Fitting an antibody to a heavy metal-associated domain

How does a binder grip a small surface where long, charged side chains alternate with glycines that have no side chain at all? Charges need polar partners to compensate for the water they lose, while glycines leave exposed backbone that must be covered closely or hydrogen bonded. This is the problem posed by our target, a heavy metal-associated domain-containing protein from Comamonadaceae. All structures and binding effects described here come from prediction rather than measurement.

Target sequence: MKSVILKVEGMSCNGCAERIRAGVVAQPGVQNANVSFDQGQARVLYDQQATDESRLVDAVEKLGFRVVSRTAL

The binder is an antibody Fv. Its residues are marked HC for the heavy chain or LC for the light chain, and are numbered sequentially along each chain. Residues with neither mark belong to the target.

Starting design: VH: EVQLVESGGGLVQPGGSLRLSCAASEFTLSSHEMSWVRQAPGKGLEWVSVIYSIGSTDYADSVKGRFTISRDSSKNTLYLQMNSLRAEDTAVYYCARLGDYSGIDYWGQGTLVTVSS VL: DIQMTQPPSPLFASVGDRVTITCRASQSVVNFLAWYQQKPGKAPKLLIYKASSLQSGVPSRFSGSGSETEFTLTISSLQPDDFATYYCQQGLDTTITFGQGTKVEIK

Computed backbone of the complex, before any changes:
């Protein structure tokens, strides 16, 4: 299990954080996601054998947001 | 009051092109997710395209490669460039503003595009 | 793509009836579900967003319920102004999709 913090631009509404969380947790290998509208961040716990950071970034960006940085924990 | 006013519809032959415009007032268009939604005569609603606040875009498969959504922040205007038009593109085209939870809280009155020989 | 299905169409009703219109999603849309009313020759009008939140200016006889894959729009007592076509819409995915619509017609 690995954890990553994605810094996300484009969250402009109350539902944006919930939309990102739903999209990310639907990805194979994601155990949990905590998305903060206030901080513009998504913390994702995932199985590195099922997915990777690039796929998580793609999932967020497909929803109409931009990931501007990522920090492995 | 928020208003969306579409223009640029008309009669065009198959293979032709049109550019639709949507003038927005009482809000900053580039701060919102904006969409085009169409409705063929007597049919249901069909989403066409979206432009997100960050400027990225997406399209329905039926129009991908033929239609381009764009905006001009200085004119507060949304556009839909429609190329290689087909008879099945005949519809009323609505400008749509996405609100919370992706509900469309404002619609224009629509502009009719007729693609006919 | 998330498909939205509205089984009853057309729906015949009389003024004063309690009318329910259903909407089913092919996969969970959580609560990213909106309802629209459309009358002939007019743009759609948002009634309900977030599955159950009433849009400002919409009469309180309209209500929404459900989550995940099954949703219902209810008109508690049908008025003459309510004969129209009703669409559900999911907005969870980038590919926004609508149900095919349910036309409420006079019995």
């Amino acid at each position: 299990m690995k954890s990553v913090i994605l810094k996300v631009e484009g969250m402009s509404c109350n539902g944006c954080a919930e939309r990102i969380r739903a999209g990310v947790v639907a990805q194979p290998g994601v155990q949990n996601a905590n998305v903060s509208f206030d901080q513009g961040q998504a913390r994702v716990l995932y199985d590195q054998q099922a997915t990777d950071e690039s796929r998580l970034v793609d999932a967020v960006e497909k929803l109409g947001f931009r990931v501007v940085s990522r920090t492995a924990l | 009051e928020v208003q969306l006013v579409e223009s640029g519809g008309g009669l065009v032959q198959p293979g032709g092109s049109l550019r639709l415009s949507c003038a927005a007032s009482e809000f900053t268009l580039s701060s919102h997710e904006m969409s085009w939604v169409r409705q063929a005569p007597g049919k249901g609603l069909e989403w066409v395209s979206v432009i997100y606040s960050i400027g990225s875009t997406d399209y329905a498969d039926s129009v991908k490669g033929r239609f381009t959504i764009s905006r001009d922040s200085s004119k507060n205007t949304l556009y839909l460039q429609m190329n290689s038009l087909r008879a099945e593109d005949t519809a009323v085209y609505y400008c749509a503003r996405l609100g919370d939870y992706s509900g469309i809280d404002y619609w224009g009155q629509g502009t009719l595009v007729t693609v006919s020989s | 793509d998330i498909q939205m299905t509205q089984p009853p169409s057309p729906l015949f009703a009389s003024v004063g009836d309690r009318v329910t219109i259903t909407c089913r999603a092919s996969q969970s849309v959580v609560n990213f579900l909106a309802w629209y009313q459309q009358k002939p020759g007019k743009a759609p009008k948002l009634l309900i967003y977030k599955a159950s939140s009433l849009q400002s200016g919409v009469p309180s006889r309209f209500s929404g319920s459900g989550s995940e894959t099954e949703f219902t729009l209810t008109i508690s007592s049908l008025q003459p102004d309510d004969f129209a076509t009703y669409y559900c819409q999911q907005g969870l995915d980038t590919t926004i999709t609508f149900g095919q619509g349910t036309k409420v017609e006079i019995k």

At the outset, HC Y52 and HC I54 in CDR-H2 cover the stretch from L63 to R66, where the target passes from a helix through a loop into a strand. HC D100 and HC Y101 in CDR-H3, together with LC F32 in CDR-L1, meet the helix bearing G15, E18 and R19. CDR-L3 offers backbone hydrogen bonds to R19 and rests LC T94 against K62 and L63. Each new design is compared with the incumbent, the best design so far.

What happens with HC I54A, in CDR-H2? The substitution is predicted to be strongly deleterious. Isoleucine lies against G64, F65 and R66, and its backbone hydrogen bonds to R66. With alanine, the complex cannot be modelled reliably. A methyl group probably covers too little of this patch, and the starting design stays.

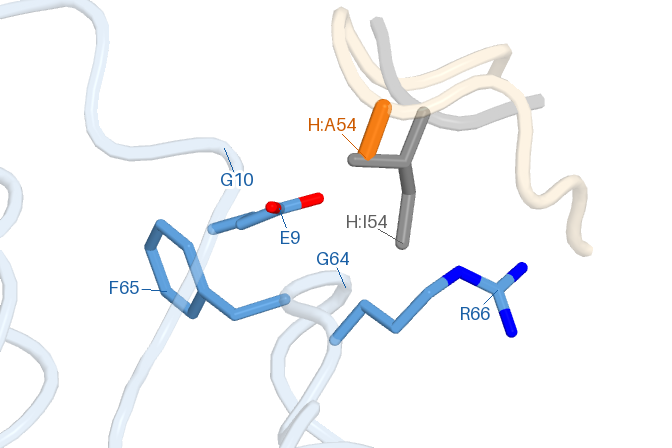
HC I54A beside target E9, G10 and G64 to R66, with the old side chain in gray, the new one in orange and target residues in blue. The close-ups each come from a single predicted structure, whose polar contacts are dashed; a bond that most other predictions lack is treated as absent in the text.

How do HC S31K in CDR-H1, HC S102D in CDR-H3 and LC N31V in CDR-L1 fare together? They are predicted to be highly deleterious. HC D102 forms a salt bridge with R19, which serine only grazed, while HC K31 still just brushes S12 and LC V31 newly brushes E18. HC D100 trades its hydrogen bond to the G15 backbone for one to N14, and LC T94 loses K62. No single substitution can be blamed, but an added salt bridge evidently does not guarantee a better design.

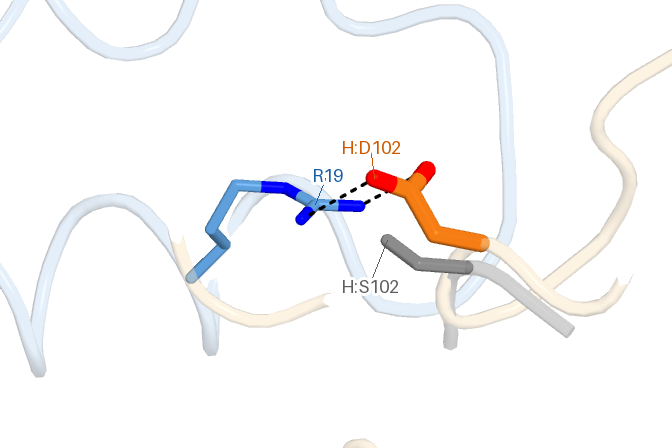
HC S102D and target R19.

What does HC Y52Q do in CDR-H2? Its predicted effect is strongly deleterious. Tyrosine covers L63 and G64, whereas glutamine reaches only G64. HC I54 also leaves G64, and LC T94 leaves K62. New polar contacts appear, including a salt bridge from HC E33 to R19, but apparently do not make up for the lost nonpolar cover.

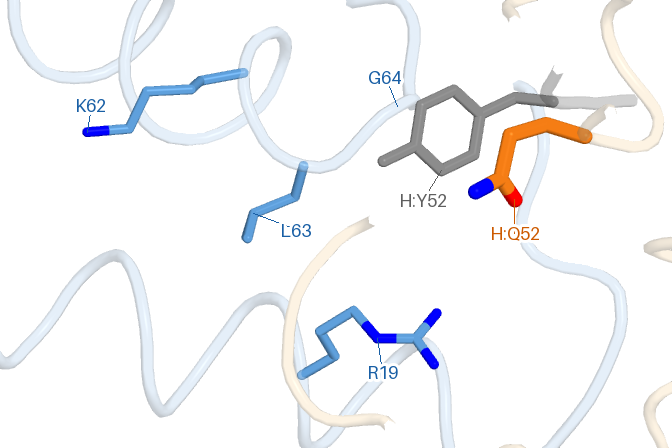
HC Y52Q with target R19, K62, L63 and G64.

What if HC Y52S and HC I54V in CDR-H2 are combined with LC T94P in CDR-L3? The combination is predicted to be very deleterious. Serine gives up L63 but hydrogen bonds to the G64 backbone, valine exchanges G64 for E9, and proline keeps L63 without K62. R19 gains HC E33 and HC S102 as partners while losing the backbones of LC G91 and LC L92. Trimming both CDR-H2 side chains may loosen the fit, though proline could also contribute.

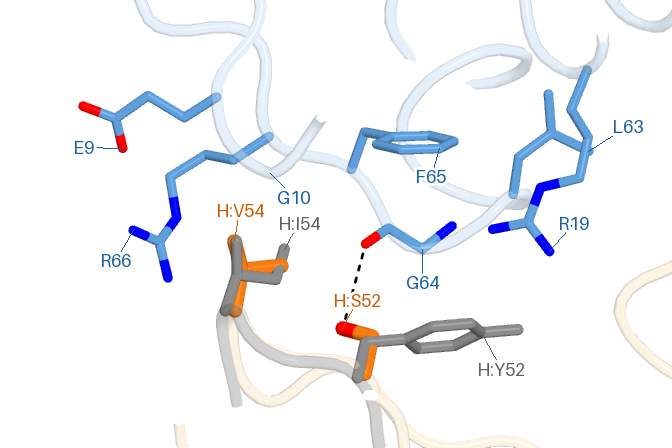
HC I54V and HC Y52S among target E9, G10, R19 and L63 to R66.

What follows from HC S31D, HC D100N and LC T94W, in CDR-H1, CDR-H3 and CDR-L3 respectively? A large deleterious effect is predicted. The original residues graze S12, hydrogen bond to the G15 backbone, and touch K62 and L63, in that order. Their replacements yield no dependable binding arrangement, so we cannot separate the effect of relocating a negative charge from that of adding a bulky ring.

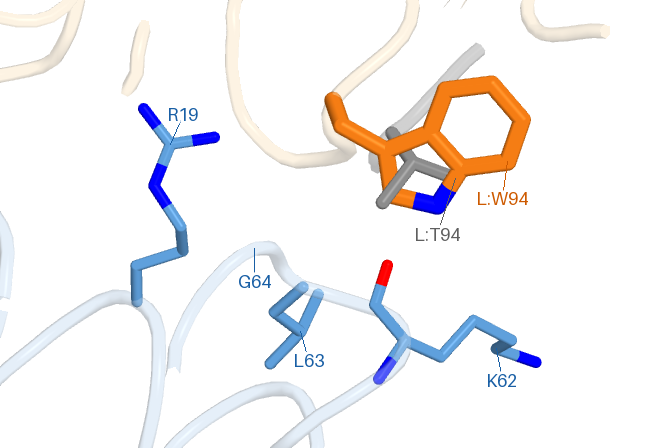
LC T94W near target R19, K62, L63 and G64.

What about HC E33W in CDR-H1, with HC Y52Q and the CDR-L3 substitution LC L92I? This design is predicted to be severely deleterious. In the incumbent, HC E33 has no consistent partner, HC Y52 covers L63 and G64, and the LC L92 backbone binds R19. The new complex is too uncertain to interpret. HC Y52Q is unfavorable alone, and its companions do not rescue it.

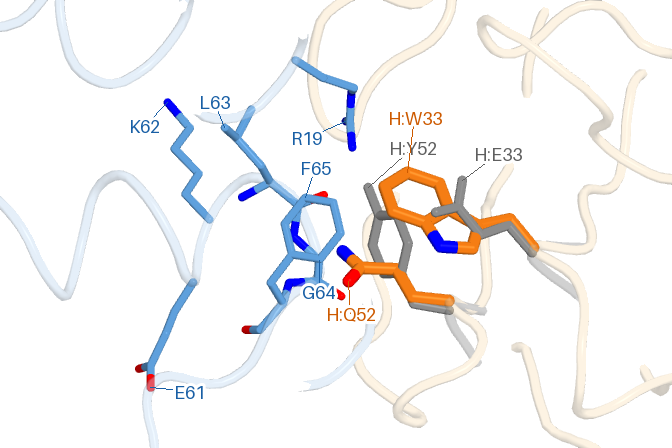
HC Y52Q and HC E33W laid onto the earlier design's pose, with target R19 and E61 to F65.

How does HC Y52S behave by itself? It is predicted to be strongly deleterious. Serine stays against G64 and hydrogen bonds to its backbone, and HC E33 pairs with R19. However, the contact with L63 goes, as do those of LC G91 with R19 and LC T94 with K62. In these surroundings, a small hydroxyl seems a poor exchange for the ring.

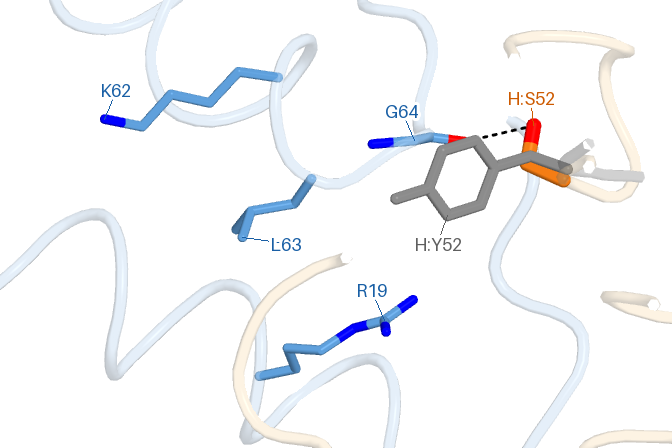
HC Y52S with target R19, K62, L63 and G64.

What comes of HC D58F, in CDR-H2? This substitution is predicted to be beneficial, and the design becomes the incumbent. Aspartate has no lasting contact, whereas phenylalanine lies against K62 and G64. A flat ring plausibly suits both the hydrocarbon stem of lysine and the open backbone of glycine. Nearby, HC Y52 leaves L63 and hydrogen bonds to R19, HC I54 reaches E9, and HC S56 bonds to the G64 backbone. LC G91 loses R19, and LC T94 loses K62.

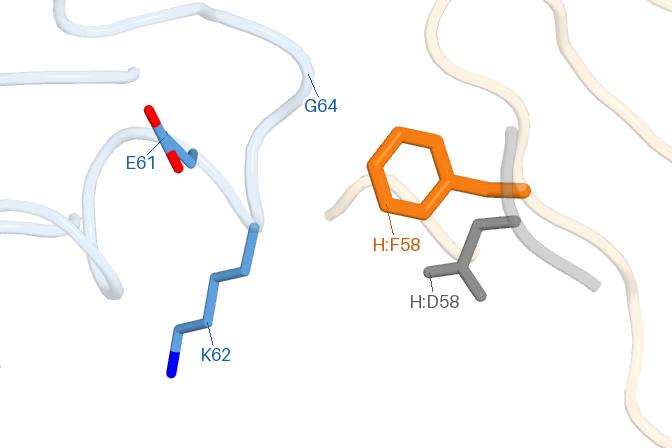
HC D58F beside target E61, K62 and G64.

With HC F58 carried forward, what is the effect of HC I54S? The prediction is sharply deleterious. Isoleucine's contacts with E9, F65 and R66 give way to a hydrogen bond with the G64 backbone, while HC S56 loses its own bond there. As with alanine, a small side chain probably leaves too much of the patch uncovered.

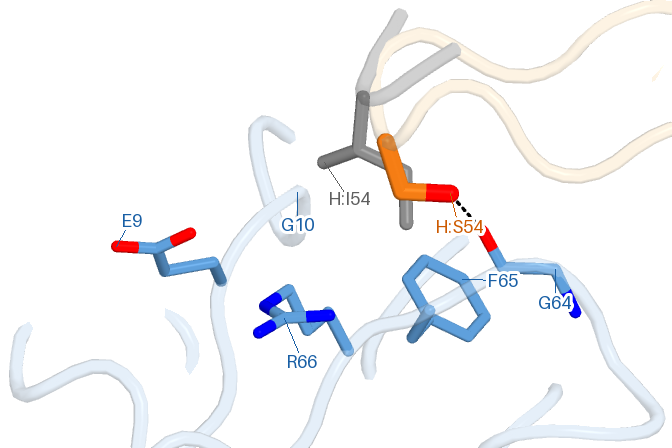
HC I54S with target E9, G10 and G64 to R66.

How does the incumbent respond to HC S56K in CDR-H2, HC Y101K in CDR-H3 and LC V30I in CDR-L1? The set is predicted to be highly deleterious. It replaces a hydrogen bond partner of G64, a ring against G15 and E18, and a valine that skims A22. No trustworthy complex emerges. Lysine might seem a natural partner for E18, but it lacks a flat face to lay over G15, although any of these substitutions could be responsible.

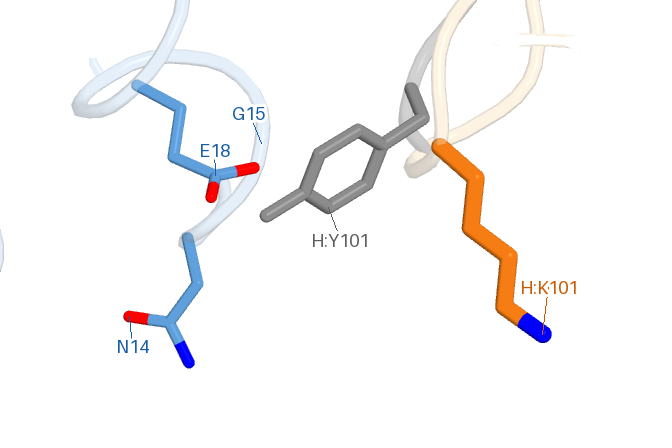
HC Y101K near target N14, G15 and E18.

What does the isomer swap HC I54L bring? It is predicted to be strongly deleterious. Leucine keeps E9, F65 and R66 and adds G10, while HC S56 loses its bond to G64. The contacts hardly explain so large a penalty. Leucine branches farther from the backbone than isoleucine, so shape may matter here as well as bulk.

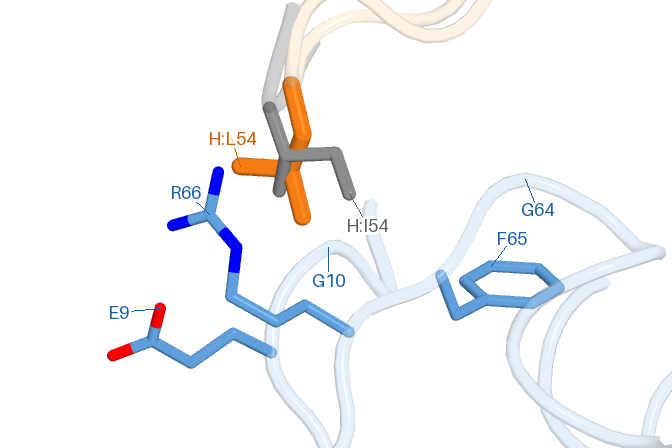
HC I54L with target E9, G10 and G64 to R66.

What results from HC E33L in CDR-H1, plus HC Y52I and HC S56T in CDR-H2? Together they are predicted to be very deleterious. In the incumbent, HC E33 skims G10 and S12, HC Y52 bonds to R19 and covers G64, and HC S56 bonds to the G64 backbone. The new design finds no reliable placement. Losing polar groups near R19 is one possible cause.

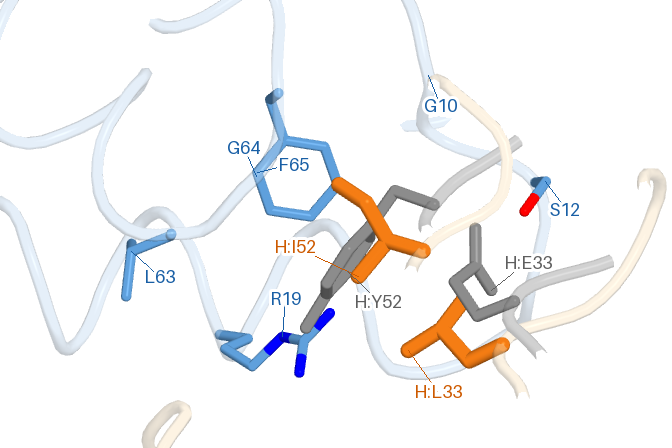
HC Y52I and HC E33L with target G10, S12, R19 and L63 to F65.

What does LC T94W do on its own? A strongly deleterious effect is predicted. Threonine touches L63, whereas tryptophan meets K62 instead. Elsewhere, HC Y52 loses R19, HC D100 loses C13, and LC F32 loses G15. Such scattered losses suggest that the large ring nudges the whole binder out of position.

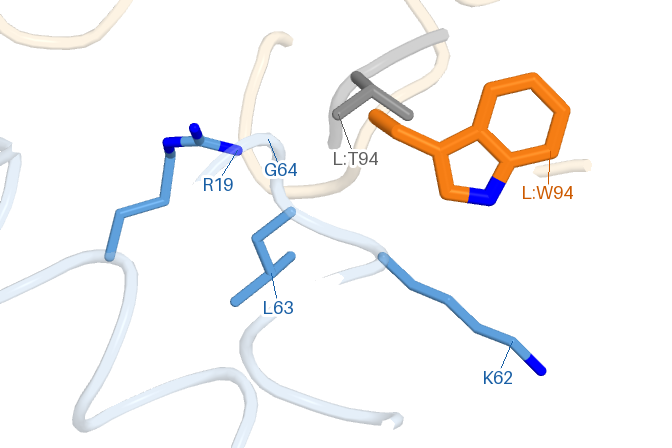
LC T94W beside target R19, K62, L63 and G64.

What happens when HC Y52S and HC S53V in CDR-H2 join LC V30L in CDR-L1? The trio is predicted to be beneficial and becomes the incumbent. HC S52 touches G64 and hydrogen bonds to its backbone, as HC S56 gives up that role. R19 loses the tyrosine but gains a salt bridge with HC E33. HC V53 settles against G10, which serine only grazed, while LC L30 skims A22 as valine did. HC Y52S is unfavorable in the starting design, so context matters: HC F58 and HC V53 may now supply the missing nonpolar cover, though no design isolates their roles.

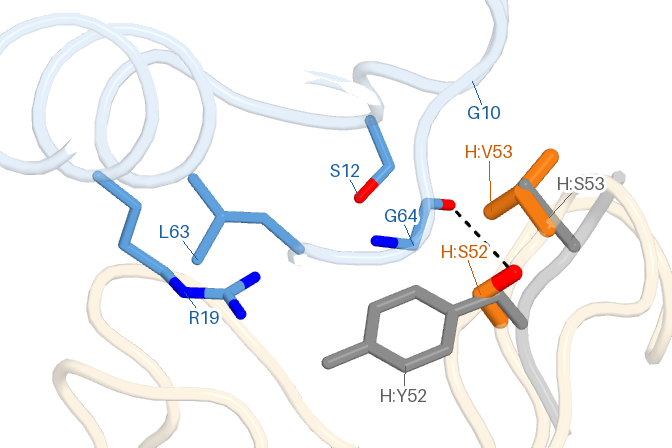
HC Y52S and HC S53V with target G10, S12, R19, L63 and G64.

On this incumbent, how does HC I54L fare alongside the CDR-H3 substitutions HC Y101F and HC S102A? The design is predicted to be deleterious, so the incumbent stays. Leucine keeps F65 and R66 and gains G10, but loses E9 and G64. HC S52 comes away from G64, and HC V53 from G10. Phenylalanine retains G15 and E18 and adds N14, while alanine grazes R19 as serine did. Leucine is a plausible cause, given its earlier result, but is not isolated here.

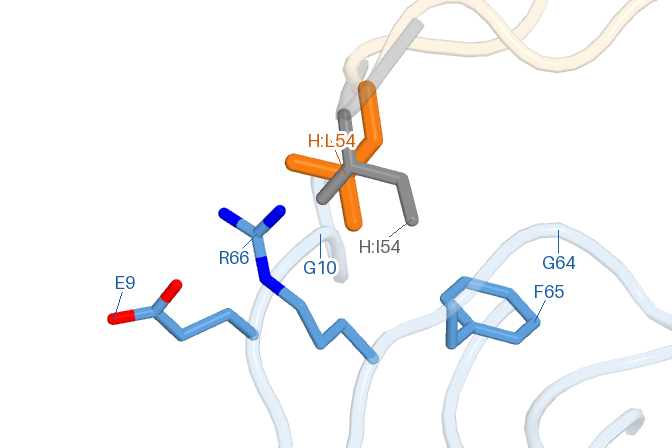
HC I54L near target E9, G10 and G64 to R66.

The best design overall therefore carries HC Y52S, HC S53V, HC D58F and LC V30L. It is predicted to be far better than the start, and its interface is modelled with confidence.

Final design: VH: EVQLVESGGGLVQPGGSLRLSCAASEFTLSSHEMSWVRQAPGKGLEWVSVISVIGSTFYADSVKGRFTISRDSSKNTLYLQMNSLRAEDTAVYYCARLGDYSGIDYWGQGTLVTVSS VL: DIQMTQPPSPLFASVGDRVTITCRASQSVLNFLAWYQQKPGKAPKLLIYKASSLQSGVPSRFSGSGSETEFTLTISSLQPDDFATYYCQQGLDTTITFGQGTKVEIK

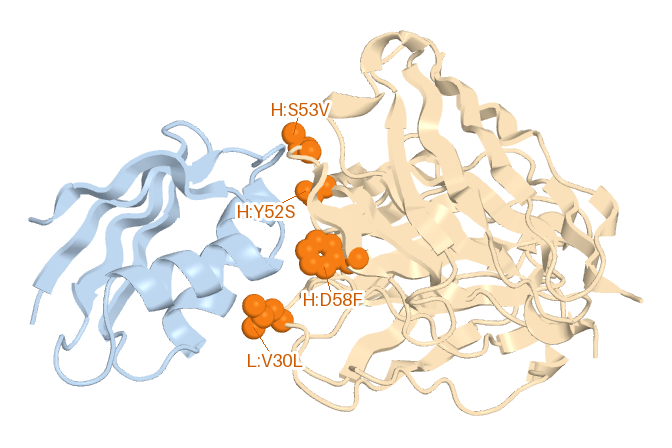
The whole final complex, with the target in pale blue, the binder in pale orange and side chains that differ from the start as orange spheres.

What does this target want from a binder? The predictions favor close cover of its glycines and the adjoining strands: isoleucine at HC 54 against E9 and G64 to R66, and phenylalanine at HC 58 over G64. In that setting, they favor valine at HC 53 against G10 together with serine at HC 52 bonding to the G64 backbone.

On the helical side, the best model keeps the rings of HC Y101 and LC F32 over G15 and E18, HC D100 at C13 and the G15 backbone, and compact LC T94 against L63. R19 is held by the carboxylate of HC E33 and the backbones of LC L92 and LC D93. Most of these preferences are not tested singly.

The predictions argue against shrinking or reshaping HC I54, putting tryptophan at LC 94, and removing the HC 52 ring without nonpolar support nearby. They also caution against accepting a new salt bridge or hydrogen bond at the expense of a snug fit.